User: The target is Ribonuclease P protein component.

Target sequence: MAVRCWHVVVPRAASVCLSESPVTQHGFPRQVRLLRPGDYRFVFDAPLVKVPLPELLLLARPNTLGHPRIGVIVSKKASKRAVHRNRFKRLVREFFRHNQASLPALDIICIARQDAMALDNPVLTRRLAKAFRKLNERYERTRSEG

Starting binder: QFDFSSPEFTEELAREFKRRFKESKKEGPEAFKRAEEEIIAQFESEGLKFLFRVAGILLEEGFSDEDAEDILDQALPIALRLDQ

Backbone model:
């Protein structure tokens, strides 16, 4: 009974949770999104941490905001079905919403390879969990060496 | 030079990138990065600098040509906004 994966946290109506604003803990407001072109340039100019997987690549660069932010790049040519692209973005957003409290203050770009669009939800969620676990591990390694 | 309005722009960019970086990649990662920075410094356009930086990361991470072209297409609107 003590399996504590990464642990995607799903708020429950019956849960007693003494927390700050639900938006700041599990929300997806504009302040946690990479919205400006300069936000993307910032990461691409010097990605401190890179996590390549067969289906996706994470790039990350430390920020000074005290919290993580995320952006997603998905090819429109790779999938002509908007439902697949929207599903991928929704899954990444959901994963980030529920795990952001465990992430360092990094600006993160998730780049979906073409193969990601064919994965079903459970497989893609496992790949995201693996990618973000590796992101944390590699980031902590760079800090311990510095 | 590169033309953002060309319908084949991302293919031309990927081809030129592979041509310019092929030999420096064989010389090792430091030589590759130096060649990348030298080429990027030649561009006046912040959008072109961004696209070449994206392409360099994708090549370094072993993306196929097809995937790299698709991702550069996605990055093109970002590049255009950097020039505005």
């Amino acid at each position: 009974m003590a399996v504590r994966c990464w642990h995607v946290v799903v708020p429950r109506a019956a849960s007693v949770c003494l927390s700050e604003s639900p938006v700041t803990q599990h929300g997806f407001p504009r302040q946690v999104r990479l919205l400006r072109p300069g936000d993307y340039r910032f990461v691409f100019d010097a990605p401190l941490v890179k996590v390549p997987l067969p289906e996706l690549l994470l790039l990350a660069r430390p920020n000074t905001l005290g919290h993580p932010r995320i952006g997603v790049i998905v090819s429109k040519k790779a999938s002509k079905r908007a439902v697949h692209r929207n599903r991928f973005k929704r899954l990444v957003r959901e994963f980030f919403r529920h795990n952001q409290a465990s992430l360092p203050a990094l600006d993160i770009i998730c780049i979906a390879r073409q193969d990601a669009m064919a994965l079903d939800n459970p497989v893609l969620t496992r790949r995201l969990a693996k990618a973000f676990r590796k992101l944390n591990e590699r980031y902590e390694r760079t800090r311990s060496e510095g | 030079q590169f033309d953002f309005s060309s319908p084949e722009f991302t293919e031309e960019l990927a081809r030129e990138f592979k041509r310019r970086f092929k030999e420096s990649k064989k010389e090792g990662p430091e030589a590759f990065k130096r060649a990348e920075e030298e080429i990027i410094a030649q561009f006046e356009s912040e959008g072109l600098k961004f696209l070449f930086r994206v392409a360099g990361i994708l090549l370094e991470e072993g993306f196929s040509d097809e995937d790299a072209e698709d991702i550069l297409d996605q990055a093109l609107p970002i590049a255009l906004r950097l020039d505005q």

Advisor: Every structure and outcome here is computed, with each effect judged from a predicted interface and nothing measured in a lab.

User: The first design is p.Glu46Pro + p.Glu61Phe + p.Asp70Gly + p.Arg81Lys. In the binder's third helix, Glu46 pairs with target Arg41, and Glu61 with Lys50 while touching Leu57. In its fourth, Asp70 meets target Ser75 and Lys77, and Arg81 meets Pro37. What happens?

Advisor: The modelled interface improves, making this the incumbent. Phe61 lies against target Lys50, Pro52 and Leu57, and its backbone hydrogen-bonds to Arg113. Pro46 and Gly70 only graze the target, while Lys81 keeps the Pro37 contact. Covering nonpolar surface with a ring may outweigh two lost salt bridges, though no substitution is isolated.

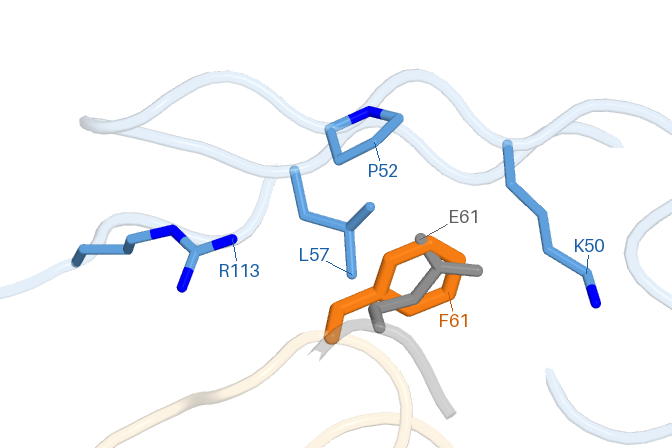
Binder p.Glu61Phe beside target Lys50, Pro52, Leu57 and Arg113, with the old side chain gray, the new one orange and target residues blue. Throughout, dashed lines are the polar contacts of just the one model drawn; the discussion ignores those that don't recur across predictions.

User: What about p.Phe32Leu + p.Phe52Leu, in the second and third helices? Neither phenylalanine has a lasting target contact.

Advisor: Predicted affinity rises, and both are carried forward. The leucines also stay off the target, while binder Arg53 loses target Phe44 and binder Ile71 loses Ser75. These contacts don't explain the gain.

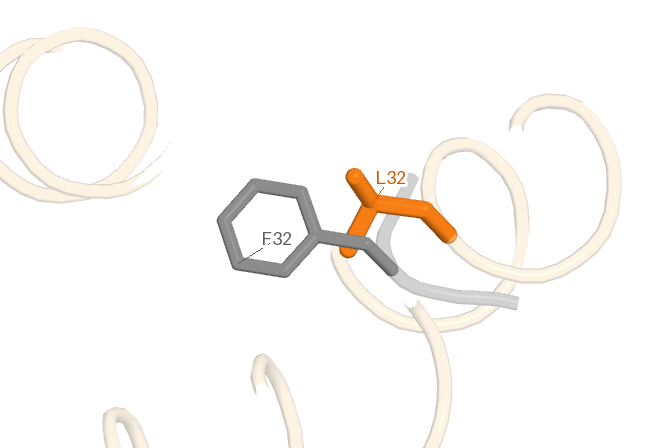
Binder p.Phe32Leu, with no target residue near enough to draw.

User: Next is p.Phe63Met + p.Glu69Gln. Binder Phe63, in a loop, rests on target Leu57, Ile111 and Arg113, and Glu69 forms a salt bridge with Lys77.

Advisor: The ranking is about level, so the incumbent stays. Met63 keeps only Arg113, and Gln69 has no steady partner. New hydrogen bonds, from binder Asp67 to target Ser75 and between the backbones of binder Gly70 and target Lys76, may compensate.

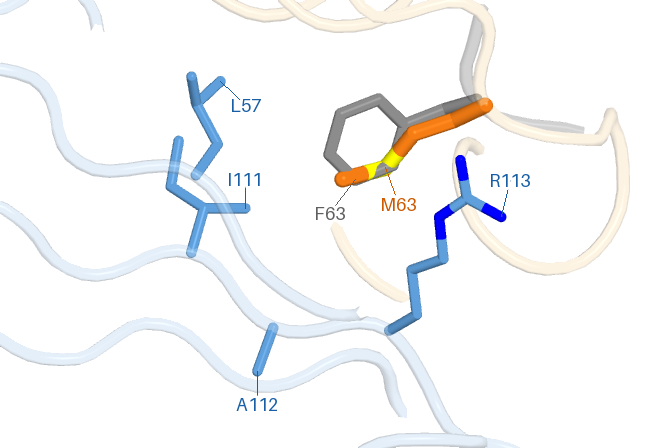
Binder p.Phe63Met near target Leu57, Ile111, Ala112 and Arg113.

User: And p.Ser6Ala + p.Gly70Ser? Binder Ser6 is in a loop with no stable target contact, and Gly70 brushes target Ser75 and Lys77.

Advisor: Predicted binding is essentially unchanged, and neither is kept. Ala6 makes no contact. Ser70 touches Ser75 and hydrogen-bonds to the Lys76 backbone, but binder Glu69 stops resting on Lys77, so gains and losses may cancel.

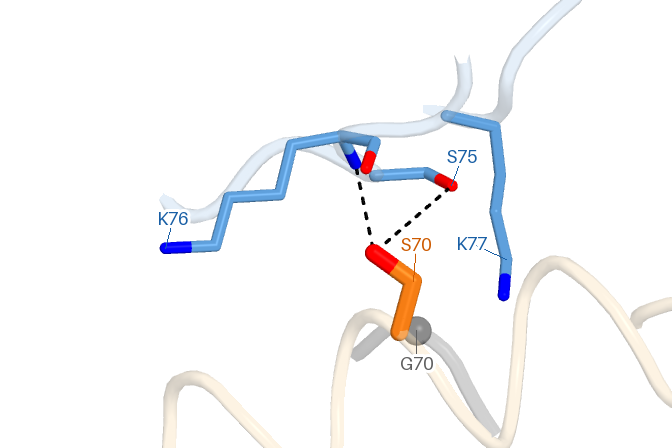
Binder p.Gly70Ser beside target Ser75, Lys76 and Lys77.

User: How does p.Leu82Tyr fare alone? Leu82, near the end of the fourth helix, sits against target Pro37 and Arg41.

Advisor: It ranks far worse. Tyr82 touches Pro37, Gly38 and Arg41 and hydrogen-bonds to Pro37 and Arg41, yet binder Phe50 loses target Tyr40. The site probably suits leucine's shape, with the larger ring disturbing nearby packing despite its added bonds.

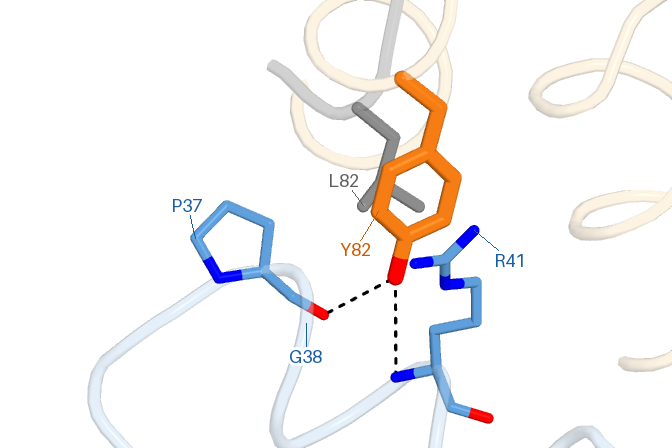
Binder p.Leu82Tyr against target Pro37, Gly38 and Arg41.

User: Consider p.Phe50Val + p.Asp67Phe + p.Gly70Trp + p.Ile78Gln. Binder Phe50 covers target Tyr40, Arg41 and Phe44, and Asp67 hydrogen-bonds to the Gln114 backbone. Gly70 skims Ser75 and Lys77, and Ile78 meets Pro37 and Tyr40.

Advisor: The modelled interface deteriorates sharply, and the binder shifts. Val50 retains only Arg41 and Gln78 only Pro37. Both new rings reach target Ser75, with Trp70 also on Ile73. Lost packing against the target's aromatic residues is a plausible cause, as is the added bulk.

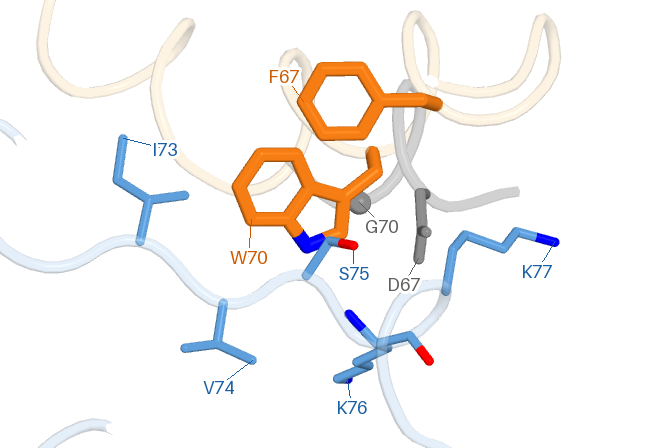
Binder p.Asp67Phe + p.Gly70Trp near target Ile73, Val74, Ser75, Lys76 and Lys77, with the old binder overlaid on the new pose.

User: What of p.Pro46Ser + p.Arg53Tyr + p.Glu60Gly + p.Leu82Ile? Binder Pro46 grazes target Arg41, Arg53 and Glu60 form salt bridges with Asp45 and Lys50, and Leu82 contacts Pro37 and Arg41.

Advisor: Predicted affinity falls steeply. Ser46 still grazes Arg41, Tyr53 touches Asp45 without a charge to offer, Gly60 has no partner, and Ile82 misses Pro37. Removing two salt bridges likely matters, though the altered shape at position 82 could too.

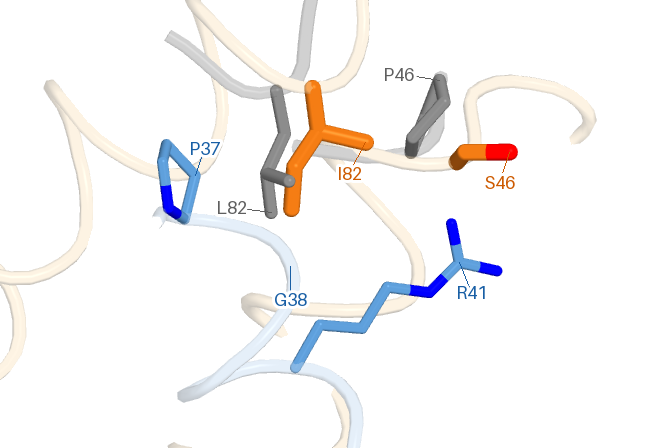
Binder p.Leu82Ile + p.Pro46Ser near target Pro37, Gly38 and Arg41.

User: Take p.Val54Ile + p.Glu66Lys + p.Gln74Gly + p.Leu82Tyr. Binder Val54 touches target Phe44, and Leu82 touches Pro37 and Arg41. Glu66 lightly meets Lys77 and Gln114, and Gln74 skims target Ile73 through Lys76.

Advisor: Predicted binding is much weaker, with a shifted pose. Ile54 keeps Phe44, Lys66 lies against the like-charged Lys77, and Gly74 loses contact. Tyr82 again bonds to the Pro37 backbone, while binder Ile71, Ile78 and Lys81 each lose a partner. Since Tyr82 alone is expected to hurt greatly, the others are hard to judge.

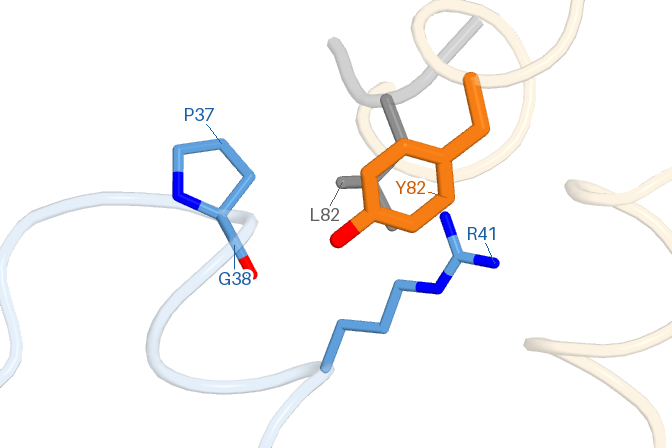
Binder p.Leu82Tyr beside target Pro37, Gly38 and Arg41.

User: Now p.Phe63Leu + p.Asp67Pro + p.Glu69Asp + p.Ile71Leu. Binder Phe63 contacts target Leu57, Ile111 and Arg113, Asp67 bonds to Gln114, Glu69 pairs with Lys77, and Ile71 rests on Ile111.

Advisor: This ranks far below the incumbent and docks differently. Leu63, Pro67 and Leu71 make no steady contact, while Asp69 meets target Ser75 and bonds to the Lys76 backbone. Reshaping both nonpolar side chains over Ile111 may loosen that patch, and proline may distort the fourth helix.

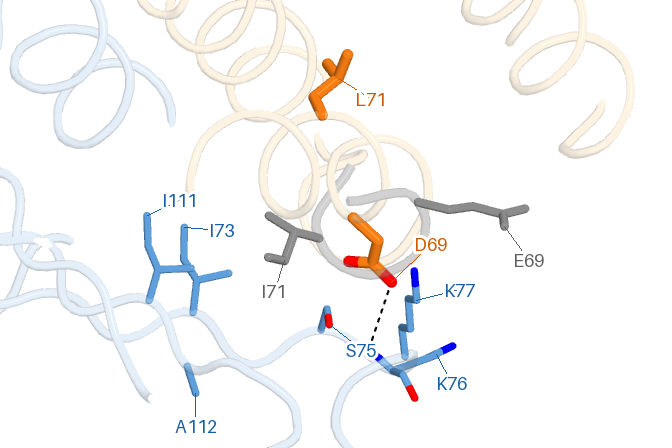
Binder p.Glu69Asp + p.Ile71Leu near target Ile73, Ser75, Lys76, Lys77, Ile111 and Ala112.

User: What follows from p.Arg53Asp + p.Glu60Ala + p.Glu69Phe + p.Lys81Gln? The first three binder residues form salt bridges with target Asp45, Lys50 and Lys77 respectively, and Lys81 touches Pro37.

Advisor: The combination is expected to hurt. Asp53 touches target Phe44 but puts a negative charge near Asp45. Ala60 loses contact, Phe69 hardly reaches Lys77, and Gln81 keeps Pro37. Binder Lys49 now pairs with Asp45, apparently too little to replace three salt bridges.

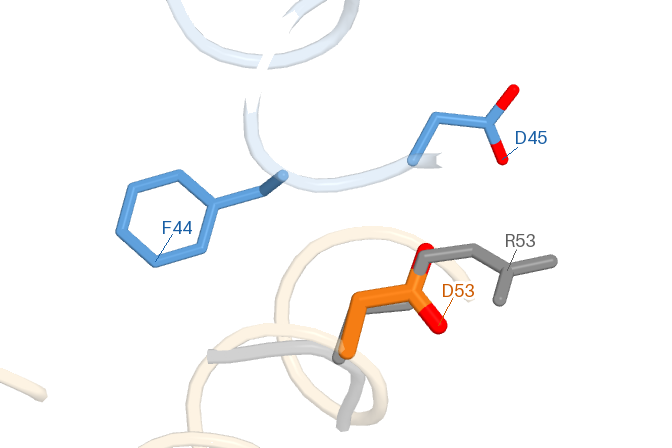
Binder p.Arg53Asp beside target Phe44 and Asp45.

User: And p.Glu36Ala, in the second helix, where the glutamate has no regular target partner?

Advisor: Predicted affinity drops. Ala36 has no partner either, and binder Arg53 gains a contact with target Phe44, so the contacts leave the decline unexplained.

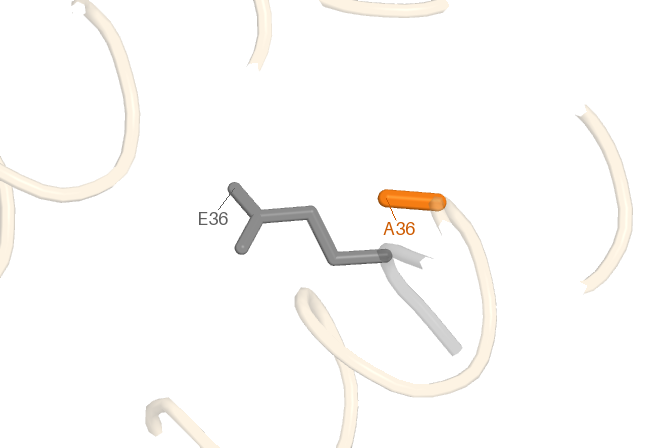
Binder p.Glu36Ala, with the old binder overlaid on the new pose and no target residue in drawing range.

User: How about p.Pro7Leu + p.Gly70Ser? Binder Pro7 is in a loop without lasting target contact, and Gly70 brushes target Ser75 and Lys77.

Advisor: The modelled interface holds about even, leaving the incumbent in place. Leu7 stays off the target. Ser70 again bonds to the Lys76 backbone as binder Glu69 loses its packing on Lys77. Serine seems tolerated here without clear benefit.

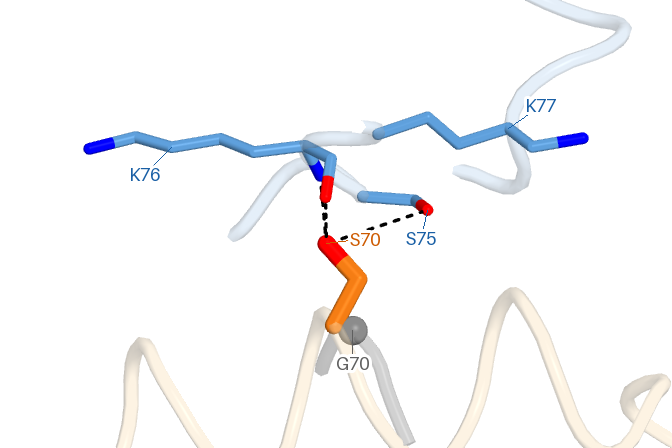
Binder p.Gly70Ser next to target Ser75, Lys76 and Lys77.

User: Then comes p.Phe50Pro + p.Phe63Ser. One binder ring covers target Tyr40, Arg41 and Phe44, the other Leu57, Ile111 and Arg113.

Advisor: Predicted binding weakens greatly, and the binder adopts another pose. Neither new residue holds a target contact. Two nonpolar patches lose their rings at once, which likely explains it, and proline may also disrupt the third helix.

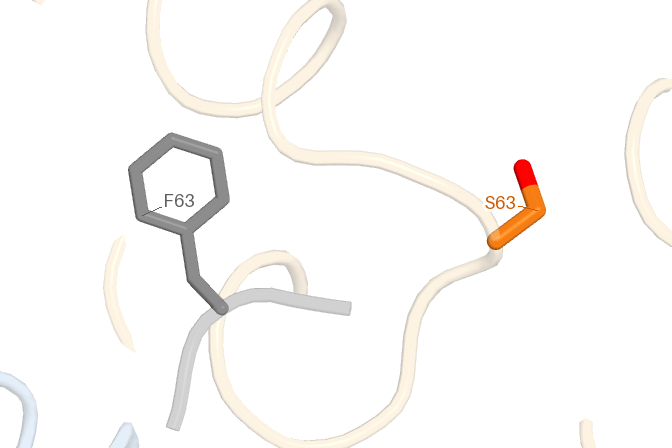
Binder p.Phe63Ser, with the old binder overlaid on the new pose and no target residue close enough to show.

User: What does p.Glu11Pro do? Glu11, in the first helix, has no steady target contact.

Advisor: It is expected to help, and this becomes the incumbent. Pro11 rests against target His7. Proline often fits near the start of a helix, and its ring may offer a compact nonpolar surface to the target's N-terminal loop.

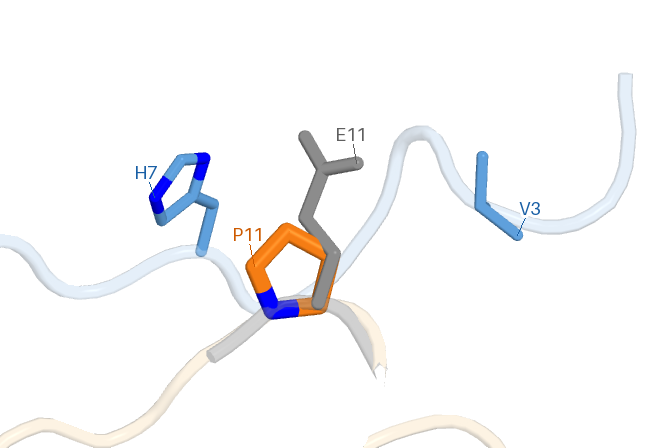
Binder p.Glu11Pro near target Val3 and His7, with the old binder overlaid on the new pose.

User: And p.Ala68Val? In the incumbent, this fourth-helix alanine lies against target Trp6.

Advisor: The design ranks worse, and the pose shifts. Val68 has no stable contact, although binder Ile57 gains target Pro47 and binder Leu58 gains Ile111. The branched side chain probably leaves too little room for the tryptophan.

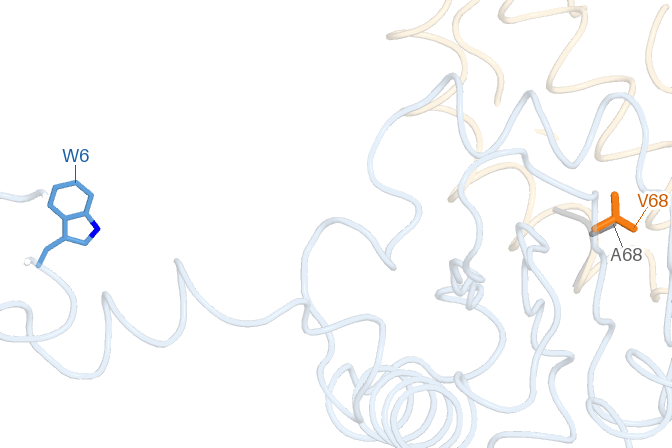
Binder p.Ala68Val near target Trp6.

User: Next is p.Asp67Glu + p.Ile78Tyr. Binder Asp67 bonds to the target's Gln114 backbone, and Ile78 touches Leu18, Pro37 and Tyr40.

Advisor: Predicted affinity stays about the same, so neither is adopted. Glu67 keeps the hydrogen bond and adds a salt bridge to target Arg113. Tyr78 holds Pro37 and Tyr40 but loses Leu18. Each seems to preserve its predecessor's main role.

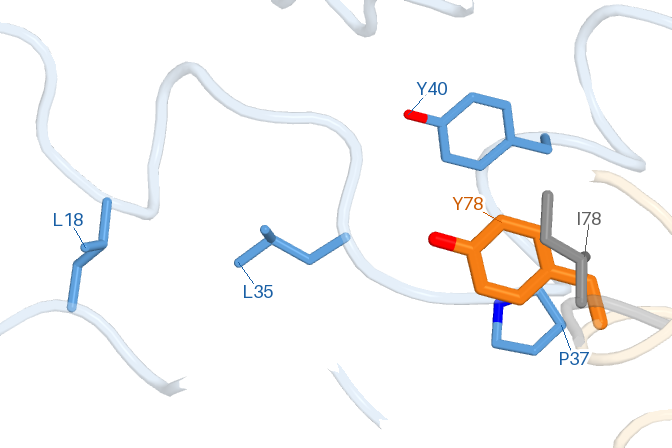
Binder p.Ile78Tyr among target Leu18, Leu35, Pro37 and Tyr40.

User: What about p.Phe9Trp + p.Asp65Thr + p.Leu76Pro + p.Ile78Glu? Binder Phe9 and Leu76 graze target Trp6 and Val9 respectively, Asp65 touches Cys5, and Ile78 meets Leu18, Pro37 and Tyr40.

Advisor: The modelled interface deteriorates badly as the binder shifts. Only Pro76 makes a steady contact, with target Pro37. Binder Asp67 loses Gln114, and Glu69 loses its salt bridge to Lys77. A mid-helix proline and a charge facing a nonpolar patch are both plausible causes.

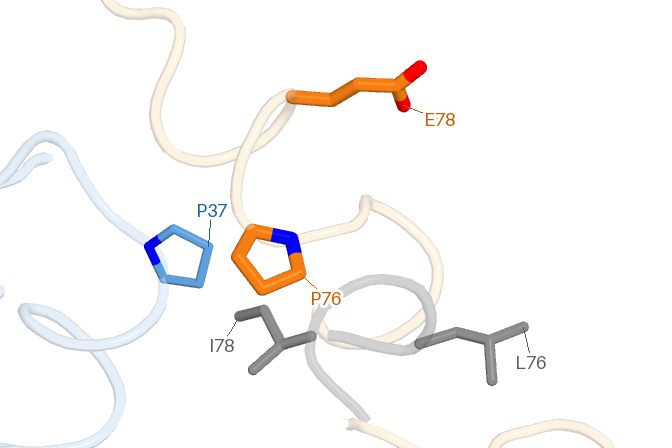
Binder p.Ile78Glu + p.Leu76Pro near target Pro37, with the old binder overlaid on the new pose.

User: Which design is best overall, and what does this target want?

Advisor: The best carries p.Glu11Pro + p.Phe32Leu + p.Glu46Pro + p.Phe52Leu + p.Glu61Phe + p.Asp70Gly + p.Arg81Lys and ranks far better than the start.

Its sequence: QFDFSSPEFTPELAREFKRRFKESKKEGPEALKRAEEEIIAQFESPGLKFLLRVAGILLEFGFSDEDAEGILDQALPIALKLDQ

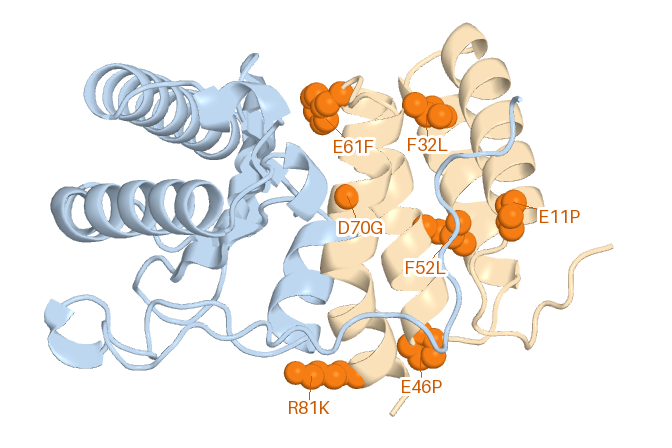
The final complex, with the target pale blue, the binder pale orange and side chains differing from the start as orange spheres.

The predictions favor nonpolar cover on two target patches. Binder Phe50, Val54, Ile57, Ile78 and Leu82 cover the one around Pro37, Tyr40, Arg41 and Phe44. Binder Phe61, Phe63 and Ile71 cover the one around Pro52, Leu57 and Ile111. At the target's N-terminal loop, they favor binder Pro11 against His7 and a small Ala68 against Trp6.

They also favor matched charges, with binder Arg53, Glu60 and Glu69 facing target Asp45, Lys50 and Lys77, though these are never tested singly. Position 67 appears to accept either acid, and position 70 glycine or serine.

The clearest substitutions to avoid are tyrosine at 82, valine at 68 and, for reasons the contacts don't show, alanine at 36. Combined designs also argue against shrinking Phe50, placing glutamine or glutamate at 78, and putting proline in the middle of a contact helix.